The target is the HTH-type transcriptional regulator ImmR, from Eubacteriales.

Target sequence: MIKMYKRIRDLREDHDLSQEQLAEYLHISQSTYSRYESGYLDIPSAVLIALSQFYKVSVDYLLGLTD

Starting minibinder sequence: SDEDREERKREIREEFLRFLIDALLLMLENGDVSKEEEREILRLIARIRKRLEEGNPTKEDVQEIFERYREIKRRVEERRNQ

In silico complex, binder last:
């Protein structure tokens, strides 16, 4: 859980993307994206799959289960 | 490697720009845009395509294009709510 949120934030920052840009890509509000990234809301599996496809990384990597 | 990392950043920027083209085209397809908005959308699509052809868009290029996209989208949505 904690590894997942840090990893997702690090991926976004490492690619020089704003929360607004990702929110637009995911068809959600920036406030909803912020809540996903902070852990305030659970990240739906569809969002994890979309992020996996966008960044071209495995869902296992996003979850923090692999390096 | 550092080269692989920089290539992925370029690929992500280009992927996001292609997404913006698709979103702009969808605005045209859904209708309810003014002639002025249509012109602005087509001009922005052309600007994005030019950046993709030139290659290696900067993060500043992407952010500037995105802000223009958001301005257009906001106006289209405001008009729909009236």
């Amino acid at each position: 859980m904690i590894k997942m949120y840090k990893r997702i934030r690090d991926l976004r920052e490492d690619h020089d993307l704003s929360q607004e840009q990702l929110a637009e890509y995911l068809h959600i509000s920036q406030s909803t994206y912020s809540r996903y990234e902070s852990g305030y809301l659970d990240i739906p599996s569809a969002v994890l799959i979309a992020l996996s496809q966008f960044y071209k990384v495995s869902v296992d990597y996003l979850l923090g289960l692999t390096d | 490697s550092d080269e692989d990392r920089e290539e992925r950043k370029r690929e992500i920027r280009e992927e996001f720009l292609r997404f913006l083209i698709d979103a702009l085209l969808l605005m045209l397809e859904n209708g309810d845009v003014s002639k002025e908005e249509e012109r602005e959308i087509l001009r922005l699509i052309a600007r994005i395509r030019k950046r993709l052809e030139e290659g290696n868009p900067t993060k500043e290029d992407v952010q500037e294009i995105f802000e223009r996209y958001r301005e257009i989208k906001r106006r289209v949505e405001e008009r729909r709510n009236q």

All structures and binding changes here come from a computational model, not from measurement.

## Round 1: E53A + R75Q

How should E53A + R75Q bind compared with the starting design? Neither binder residue, E53 on helix 2 or R75 on helix 3, is in steady contact with the target.

Predicted binding is comparable. The alanine and glutamine make no lasting contact either, which probably explains why losing these charges matters so little. The starting design remains the current lead.

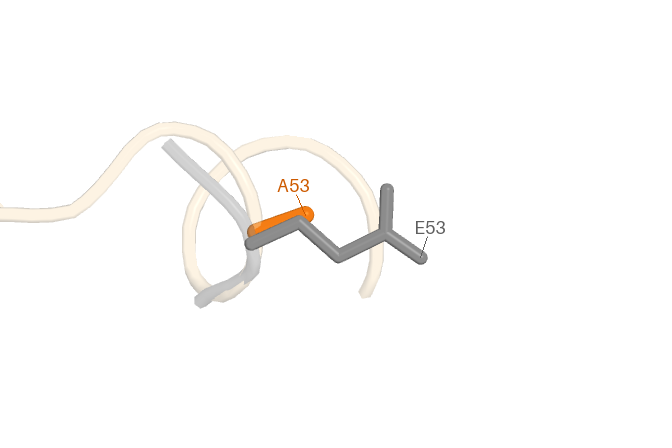
The binder's E53A swap, with the old side chain gray and the new one orange; target residues, blue in close-ups, are too distant to appear here. Only one of the repeated predictions is pictured each time, with dashes for its possible hydrogen bonds; the text counts only contacts that most of the models share.

## Round 2: Q63D + R70M

How does Q63D + R70M change affinity? On binder helix 3, Q63 hydrogen-bonds to target Q21, and R70 forms a salt bridge with target E20.

It probably raises it, according to the model, and both swaps enter the current lead. Binder D63 keeps the hydrogen bond, while M70 gives up the salt bridge and rests against target E24. Binder E67 also no longer sits near the like charge of target E20. New packing and reduced repulsion may both help, but neither swap can be credited alone.

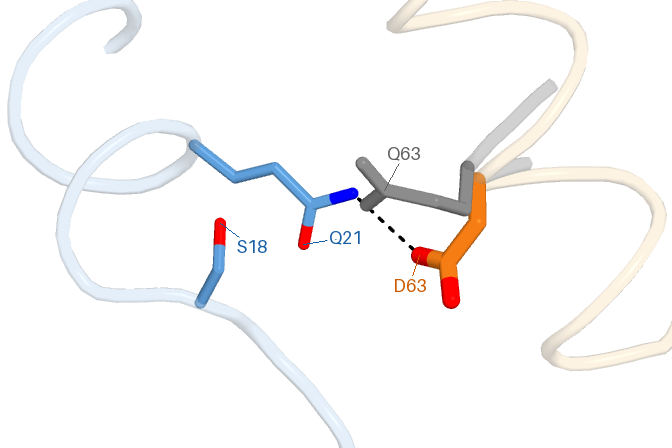
The binder's Q63D swap, with target S18 and Q21.

## Round 3: Y69N + M70S

Would Y69N + M70S disrupt binding? Both of these helix 3 residues lie against target E24, and the tyrosine also hydrogen-bonds to it.

Yes, binding is predicted to weaken, so the swaps are dropped. Binder N69 only grazes target E24, and binder S70 hardly reaches target E20. These small polar side chains seem too short to cover the target helix, and a new contact between binder F19 and target H27 does not compensate.

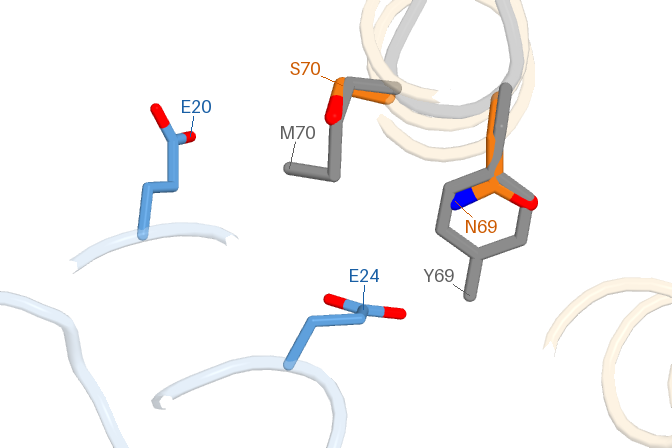
The binder's Y69N + M70S swaps, with target E20 and E24.

## Round 4: V62L + K73Y

Does V62L + K73Y raise binding? On binder helix 3, V62 just brushes target Q21, while K73 lies along target E24 and forms a salt bridge with it.

It doesn't; predicted binding falls, and the current lead stays. Binder L62 packs against target Q21 and binder F16 picks up target Y25, but the new tyrosine makes little contact with target E24. Losing lysine's charge pairing and packing probably outweighs the gains.

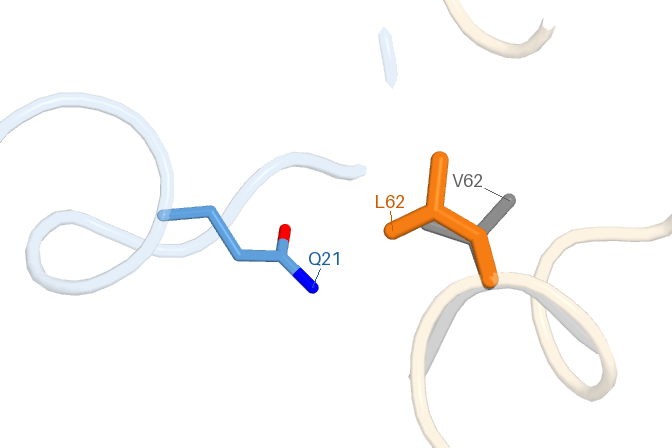
The binder's V62L swap, with target Q21.

## Round 5: F19I + D63E

Will F19I + D63E improve, impair or maintain binding? Binder F19, on helix 1, sits against target E24 and Y25, and binder D63 hydrogen-bonds to target Q21.

It is expected to impair binding severely, and neither swap is kept. The isoleucine touches target Y25 and F54 but misses E24, the longer glutamate loses the hydrogen bond, and binder E15 comes away from target F54. A branched side chain may be a poor substitute for a flat ring, though either swap could be responsible.

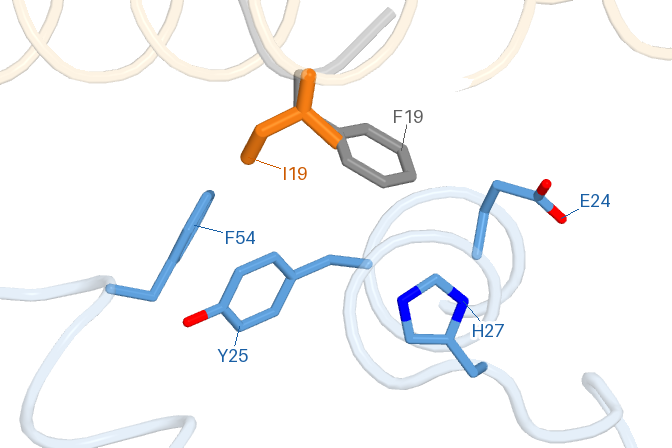
The binder's F19I swap, with target E24, Y25, H27 and F54.

## Round 6: I12V + K59V

Where does I12V + K59V stand relative to the current lead? Binder I12, on helix 1, nestles against target H15, F54 and Y55, while binder K59, on helix 3, touches target D16.

Predicted binding improves, and both swaps carry forward. Each valine keeps its predecessor's contacts. Elsewhere, binder F16 gains packing with target Y25, and binder R13 loses its salt bridge to target D16. Smaller side chains may let the helices settle more snugly, although the contacts don't single out a cause.

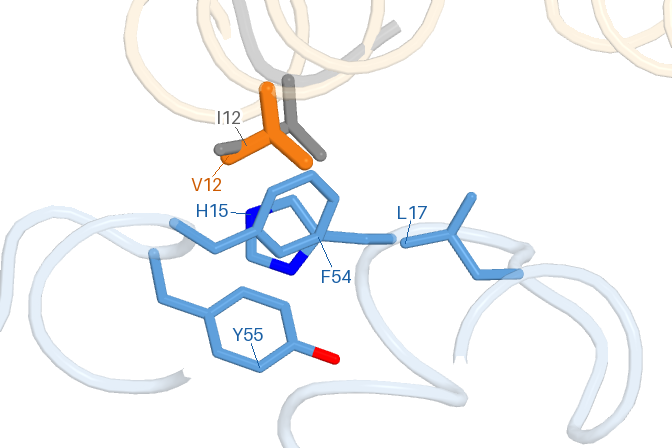
The binder's I12V swap, with target H15, L17, F54 and Y55.

## Round 7: F16Y + F66M

What does F16Y + F66M do to affinity? Binder F16, on helix 1, contacts target Q21, Y25 and F54. Binder F66, on helix 3, spans target E20, Q21 and E24.

It probably lowers it, by the model's estimate, so the current lead stands. The tyrosine hydrogen-bonds to the backbone of target Q21 but loses target Y25, while the methionine keeps the old ring's partners. Binder M70 gains target E20, but binder E15 leaves target F54, and binder D63 loses its bond to target Q21. Accommodating the new hydroxyl may unsettle its neighbours, or flexible methionine may pack less firmly than a ring.

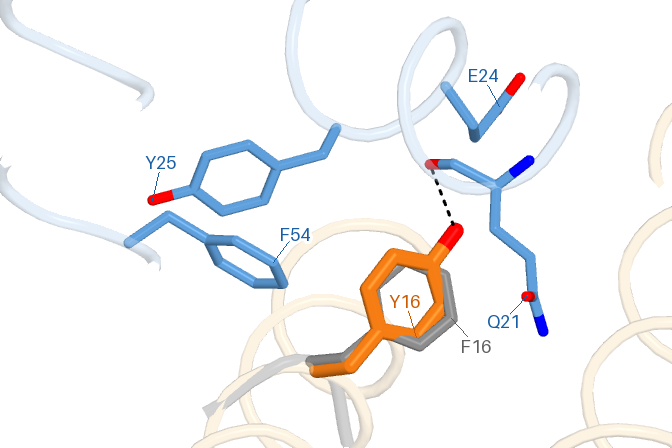
The binder's F16Y swap, with target Q21, E24, Y25 and F54.

## Round 8: K9P + F66L

Would K9P + F66L disturb binding? Binder K9, on helix 1, hydrogen-bonds to the backbone of target D14 and leans on target H15. Binder F66 covers target E20, Q21 and E24.

Yes, predicted binding drops sharply, and the pair is discarded. The model cannot place this variant reliably, so there are no new contacts to interpret. Proline tends to break helices, and leucine lacks phenylalanine's broad face; either could contribute.

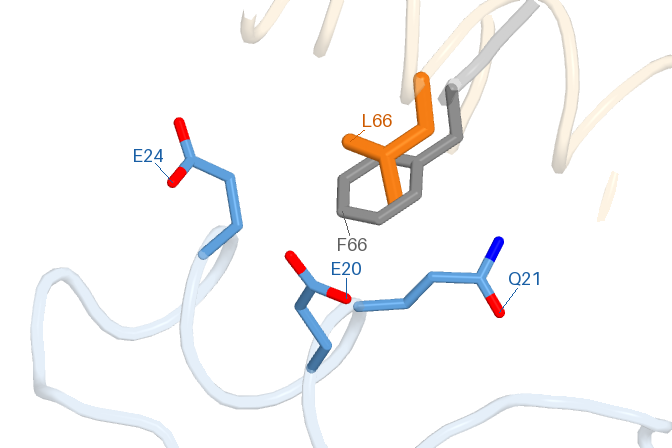
The binder's F66L swap, with target E20, Q21 and E24.

## Round 9: F19Y + V59A

Does F19Y + V59A strengthen binding? Binder F19 rests on target E24 and Y25, and binder V59 on target D16.

It doesn't; modelled binding is weaker, and the current lead is unchanged. The tyrosine retains the ring's contacts, adds target H27 and hydrogen-bonds to the backbone of target E24. The alanine still touches target D16, and binder E15 gains a hydrogen bond to target Y25. These contacts don't explain the decline, a reminder that extra hydrogen bonds need not pay off.

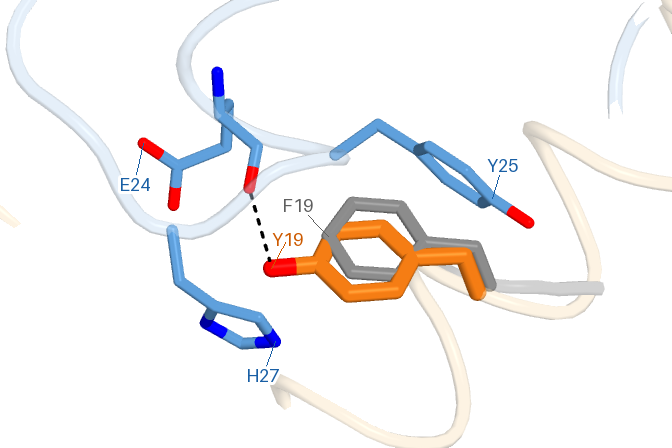
The binder's F19Y swap, with target E24, Y25 and H27.

## Round 10: F19L + D63T

Is F19L + D63T likely to help, hurt or preserve binding? Binder F19 meets target E24 and Y25, while binder D63 holds a hydrogen bond to target Q21.

It is predicted to hurt a great deal, so both swaps are set aside. The leucine keeps only target Y25, and the threonine scarcely reaches target Q21. Binder V12, E15 and F16 also lose their packing with target Y55, F54 and Y25, respectively. As in round 5, removing both the ring and the hydrogen bond appears to loosen the interface beyond the swapped sites.

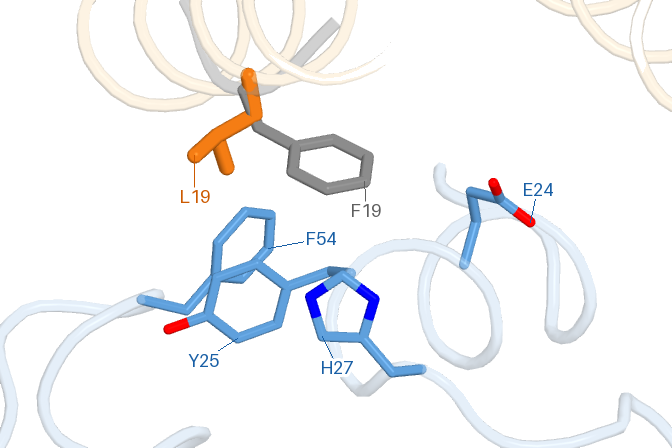
The binder's F19L swap, with target E24, Y25, H27 and F54.

## Round 11: F66L + R74E

How should F66L + R74E compare with the current lead? On binder helix 3, F66 lies across target E20, Q21 and E24, and R74 forms a salt bridge with target E20.

Binding is expected to be greatly impaired, and neither swap stays. No dependable bound structure emerges. Putting a negative charge near target E20 plausibly turns attraction into repulsion, but F66L also features in the steep drop of round 8, so both swaps are suspects.

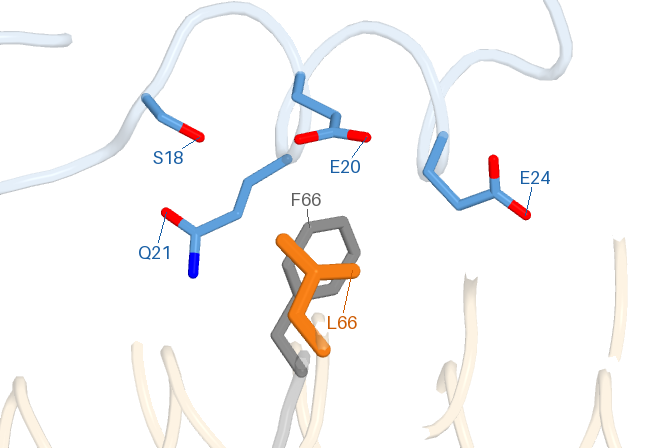
The binder's F66L swap, with target S18, E20, Q21 and E24.

## Round 12: K9R + E15R

How does K9R + E15R affect affinity? On binder helix 1, K9 bonds to the backbone of target D14 and touches target H15, while binder E15 lies against target F54.

The model suggests it rises, and both arginines join the current lead. Binder R9 keeps the lysine's contacts and adds a salt bridge to target D16. Binder R15 hydrogen-bonds to the backbone of target F54 and packs against target F54 and K56. Arginine's reach and hydrogen-bonding head probably outweigh the nearby positive charge of target K56, though each swap's share is unknown.

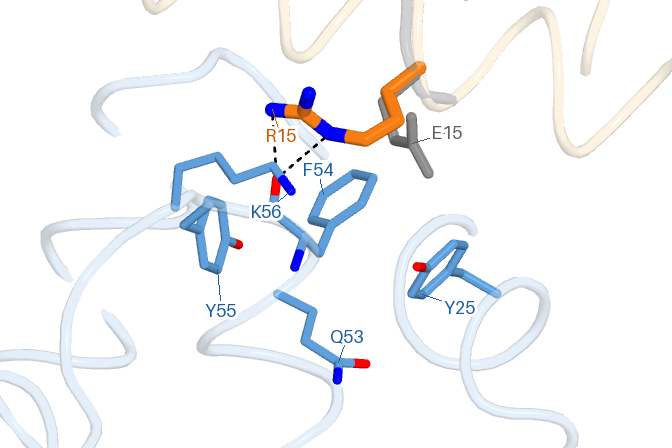
The binder's E15R swap, with target Y25, Q53, F54, Y55 and K56.

## Round 13: V59H + Y69R

Would V59H + Y69R disrupt binding? Binder V59 touches target D16, and binder Y69 both packs against and hydrogen-bonds to target E24.

No, predicted binding looks undisturbed, but with no clear gain the current lead stays. The histidine still contacts target D16, and the arginine forms a salt bridge with target E24. That gain may be offset nearby, where binder K73 stops packing against target E24 and binder R74 loses its bridge to target E20.

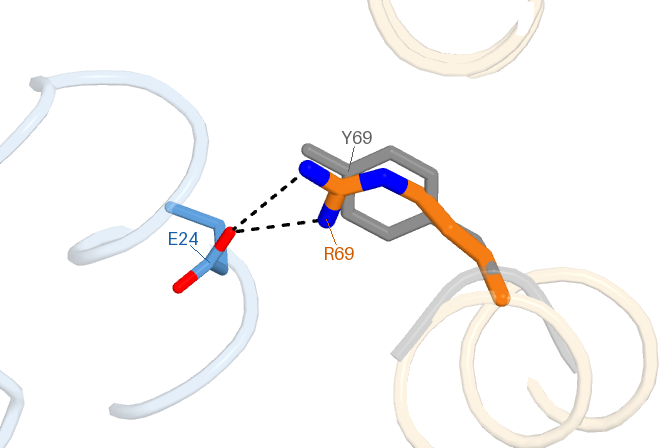
The binder's Y69R swap, with target E24.

## Round 14: F19N + V59R

Does F19N + V59R increase binding? Binder F19 covers target E24 and Y25, and binder V59 sits against target D16.

It doesn't; computed binding declines, and the swaps are left behind. The asparagine holds only target Y25, and the arginine touches target D16 without forming a salt bridge. Binder R5 and R9 lose their bridges to target D14 and D16, respectively. Reduced packing may be to blame, as may an extra arginine disturbing the existing charge pairs.

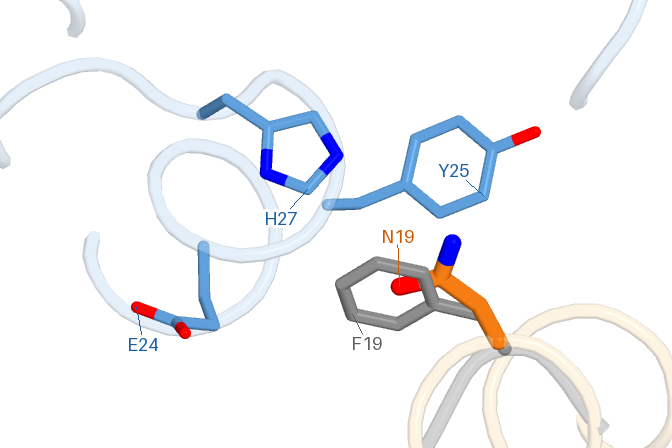
The binder's F19N swap, with target E24, Y25 and H27.

## Round 15: V12L + F16T

Will V12L + F16T improve, impair or maintain binding? Binder V12 fits against target H15, F54 and Y55. One turn along, binder F16 meets target Q21, Y25 and F54.

The prediction is a large impairment, so the current lead holds. The variant has no trustworthy placement on the target. Small, polar threonine would probably leave the target's aromatic patch poorly covered, and leucine may fit less well than valine.

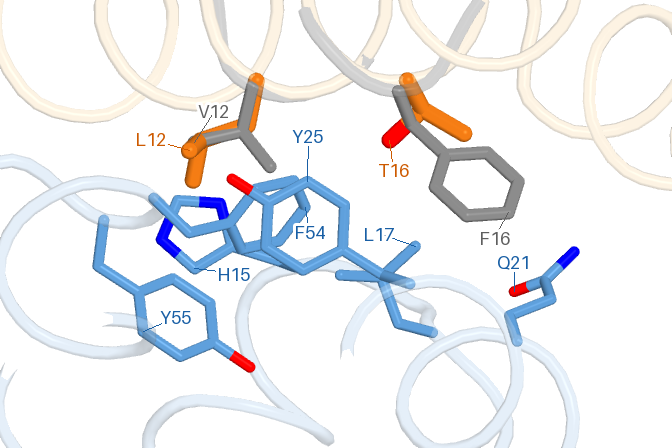
The binder's V12L + F16T swaps laid onto the earlier design's pose, with target H15, L17, Q21, Y25, F54 and Y55.

## Round 16: R10Q + E53A

What should we expect of R10Q + E53A relative to the current lead? Neither binder R10, on helix 1, nor binder E53, on helix 2, touches the target consistently.

Modelled binding is comparable, and the swaps are not adopted. Their lack of steady target contact is the likely reason. Binder R5 loses its bridge to target D14 and binder F16 its contact with target Y25, apparently at little cost.

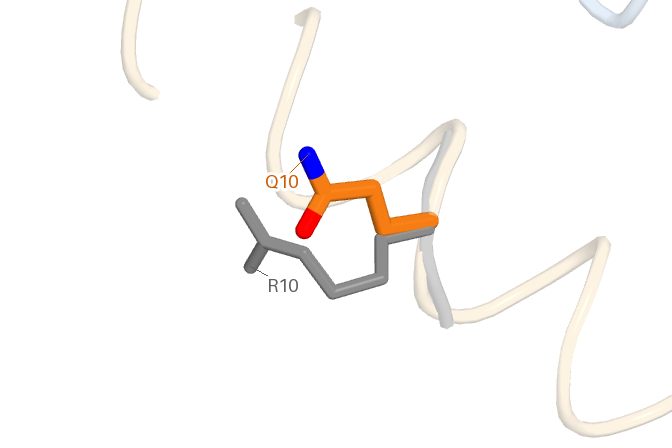
The binder's R10Q swap, with no target residue near enough to draw.

## Round 17: V12L + V62H

How does V12L + V62H change affinity? Binder V12 is tucked against target H15, F54 and Y55, while binder V62 only skims target Q21.

Predicted affinity goes down, and neither swap is kept. The leucine has the same partners as the valine, the histidine merely brushes target L17 and Q21, and binder R5 loses its bridge to target D14. That bridge also disappears in round 16 without a clear penalty, so the contacts explain little. Added bulk at either position is a possible cause.

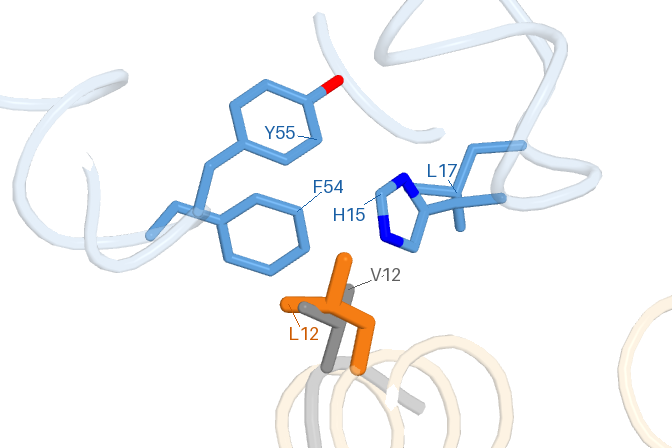
The binder's V12L swap, with target H15, L17, F54 and Y55.

## What ImmR wants from a binder

The best design is the one from round 12. It carries K9R + I12V + E15R + K59V + Q63D + R70M and is predicted to bind far better than the start, with a confidently modelled interface.

Final sequence: SDEDREERRREVRERFLRFLIDALLLMLENGDVSKEEEREILRLIARIRKRLEEGNPTVEDVDEIFERYMEIKRRVEERRNQ

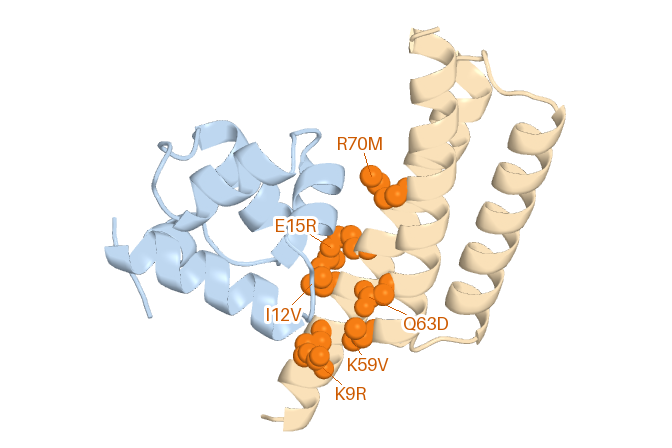
The whole final complex, with the target pale blue, the binder pale orange and the side chains that differ from the start as orange spheres.

The predictions favor a nonpolar, largely aromatic centre built from binder helices 1 and 3. A compact valine at binder position 12 meets target H15, F54 and Y55. Phenylalanines at binder positions 16, 19 and 66 together cover target E20, Q21, E24, Y25 and F54. Every variant replacing one of these rings is predicted to bind worse, even with tyrosine, although each also carries a second swap.

Around that centre, they favor long, positive side chains facing the target's acids: binder R5, R9, K73 and R74 pair with target D14, D16, E24 and E20, respectively. Binder R15 reaches the backbone of target F54, binder D63 hydrogen-bonds to target Q21, and binder Y69 and M70 cover target E24. Binder position 59, a valine in the best design, touches target D16 with every side chain tried, while binder positions 10, 53 and 75 tolerate the swaps made there.

With the caution that all swaps come in pairs, the predictions argue against shrinking binder positions 69 and 70, giving up the hydrogen bond at 63, removing the positive charge at 73 or 74, adding bulk at 12 or 62, or putting proline in helix 1. Above all, they favor keeping the three interface phenylalanines and tuning the residues around them.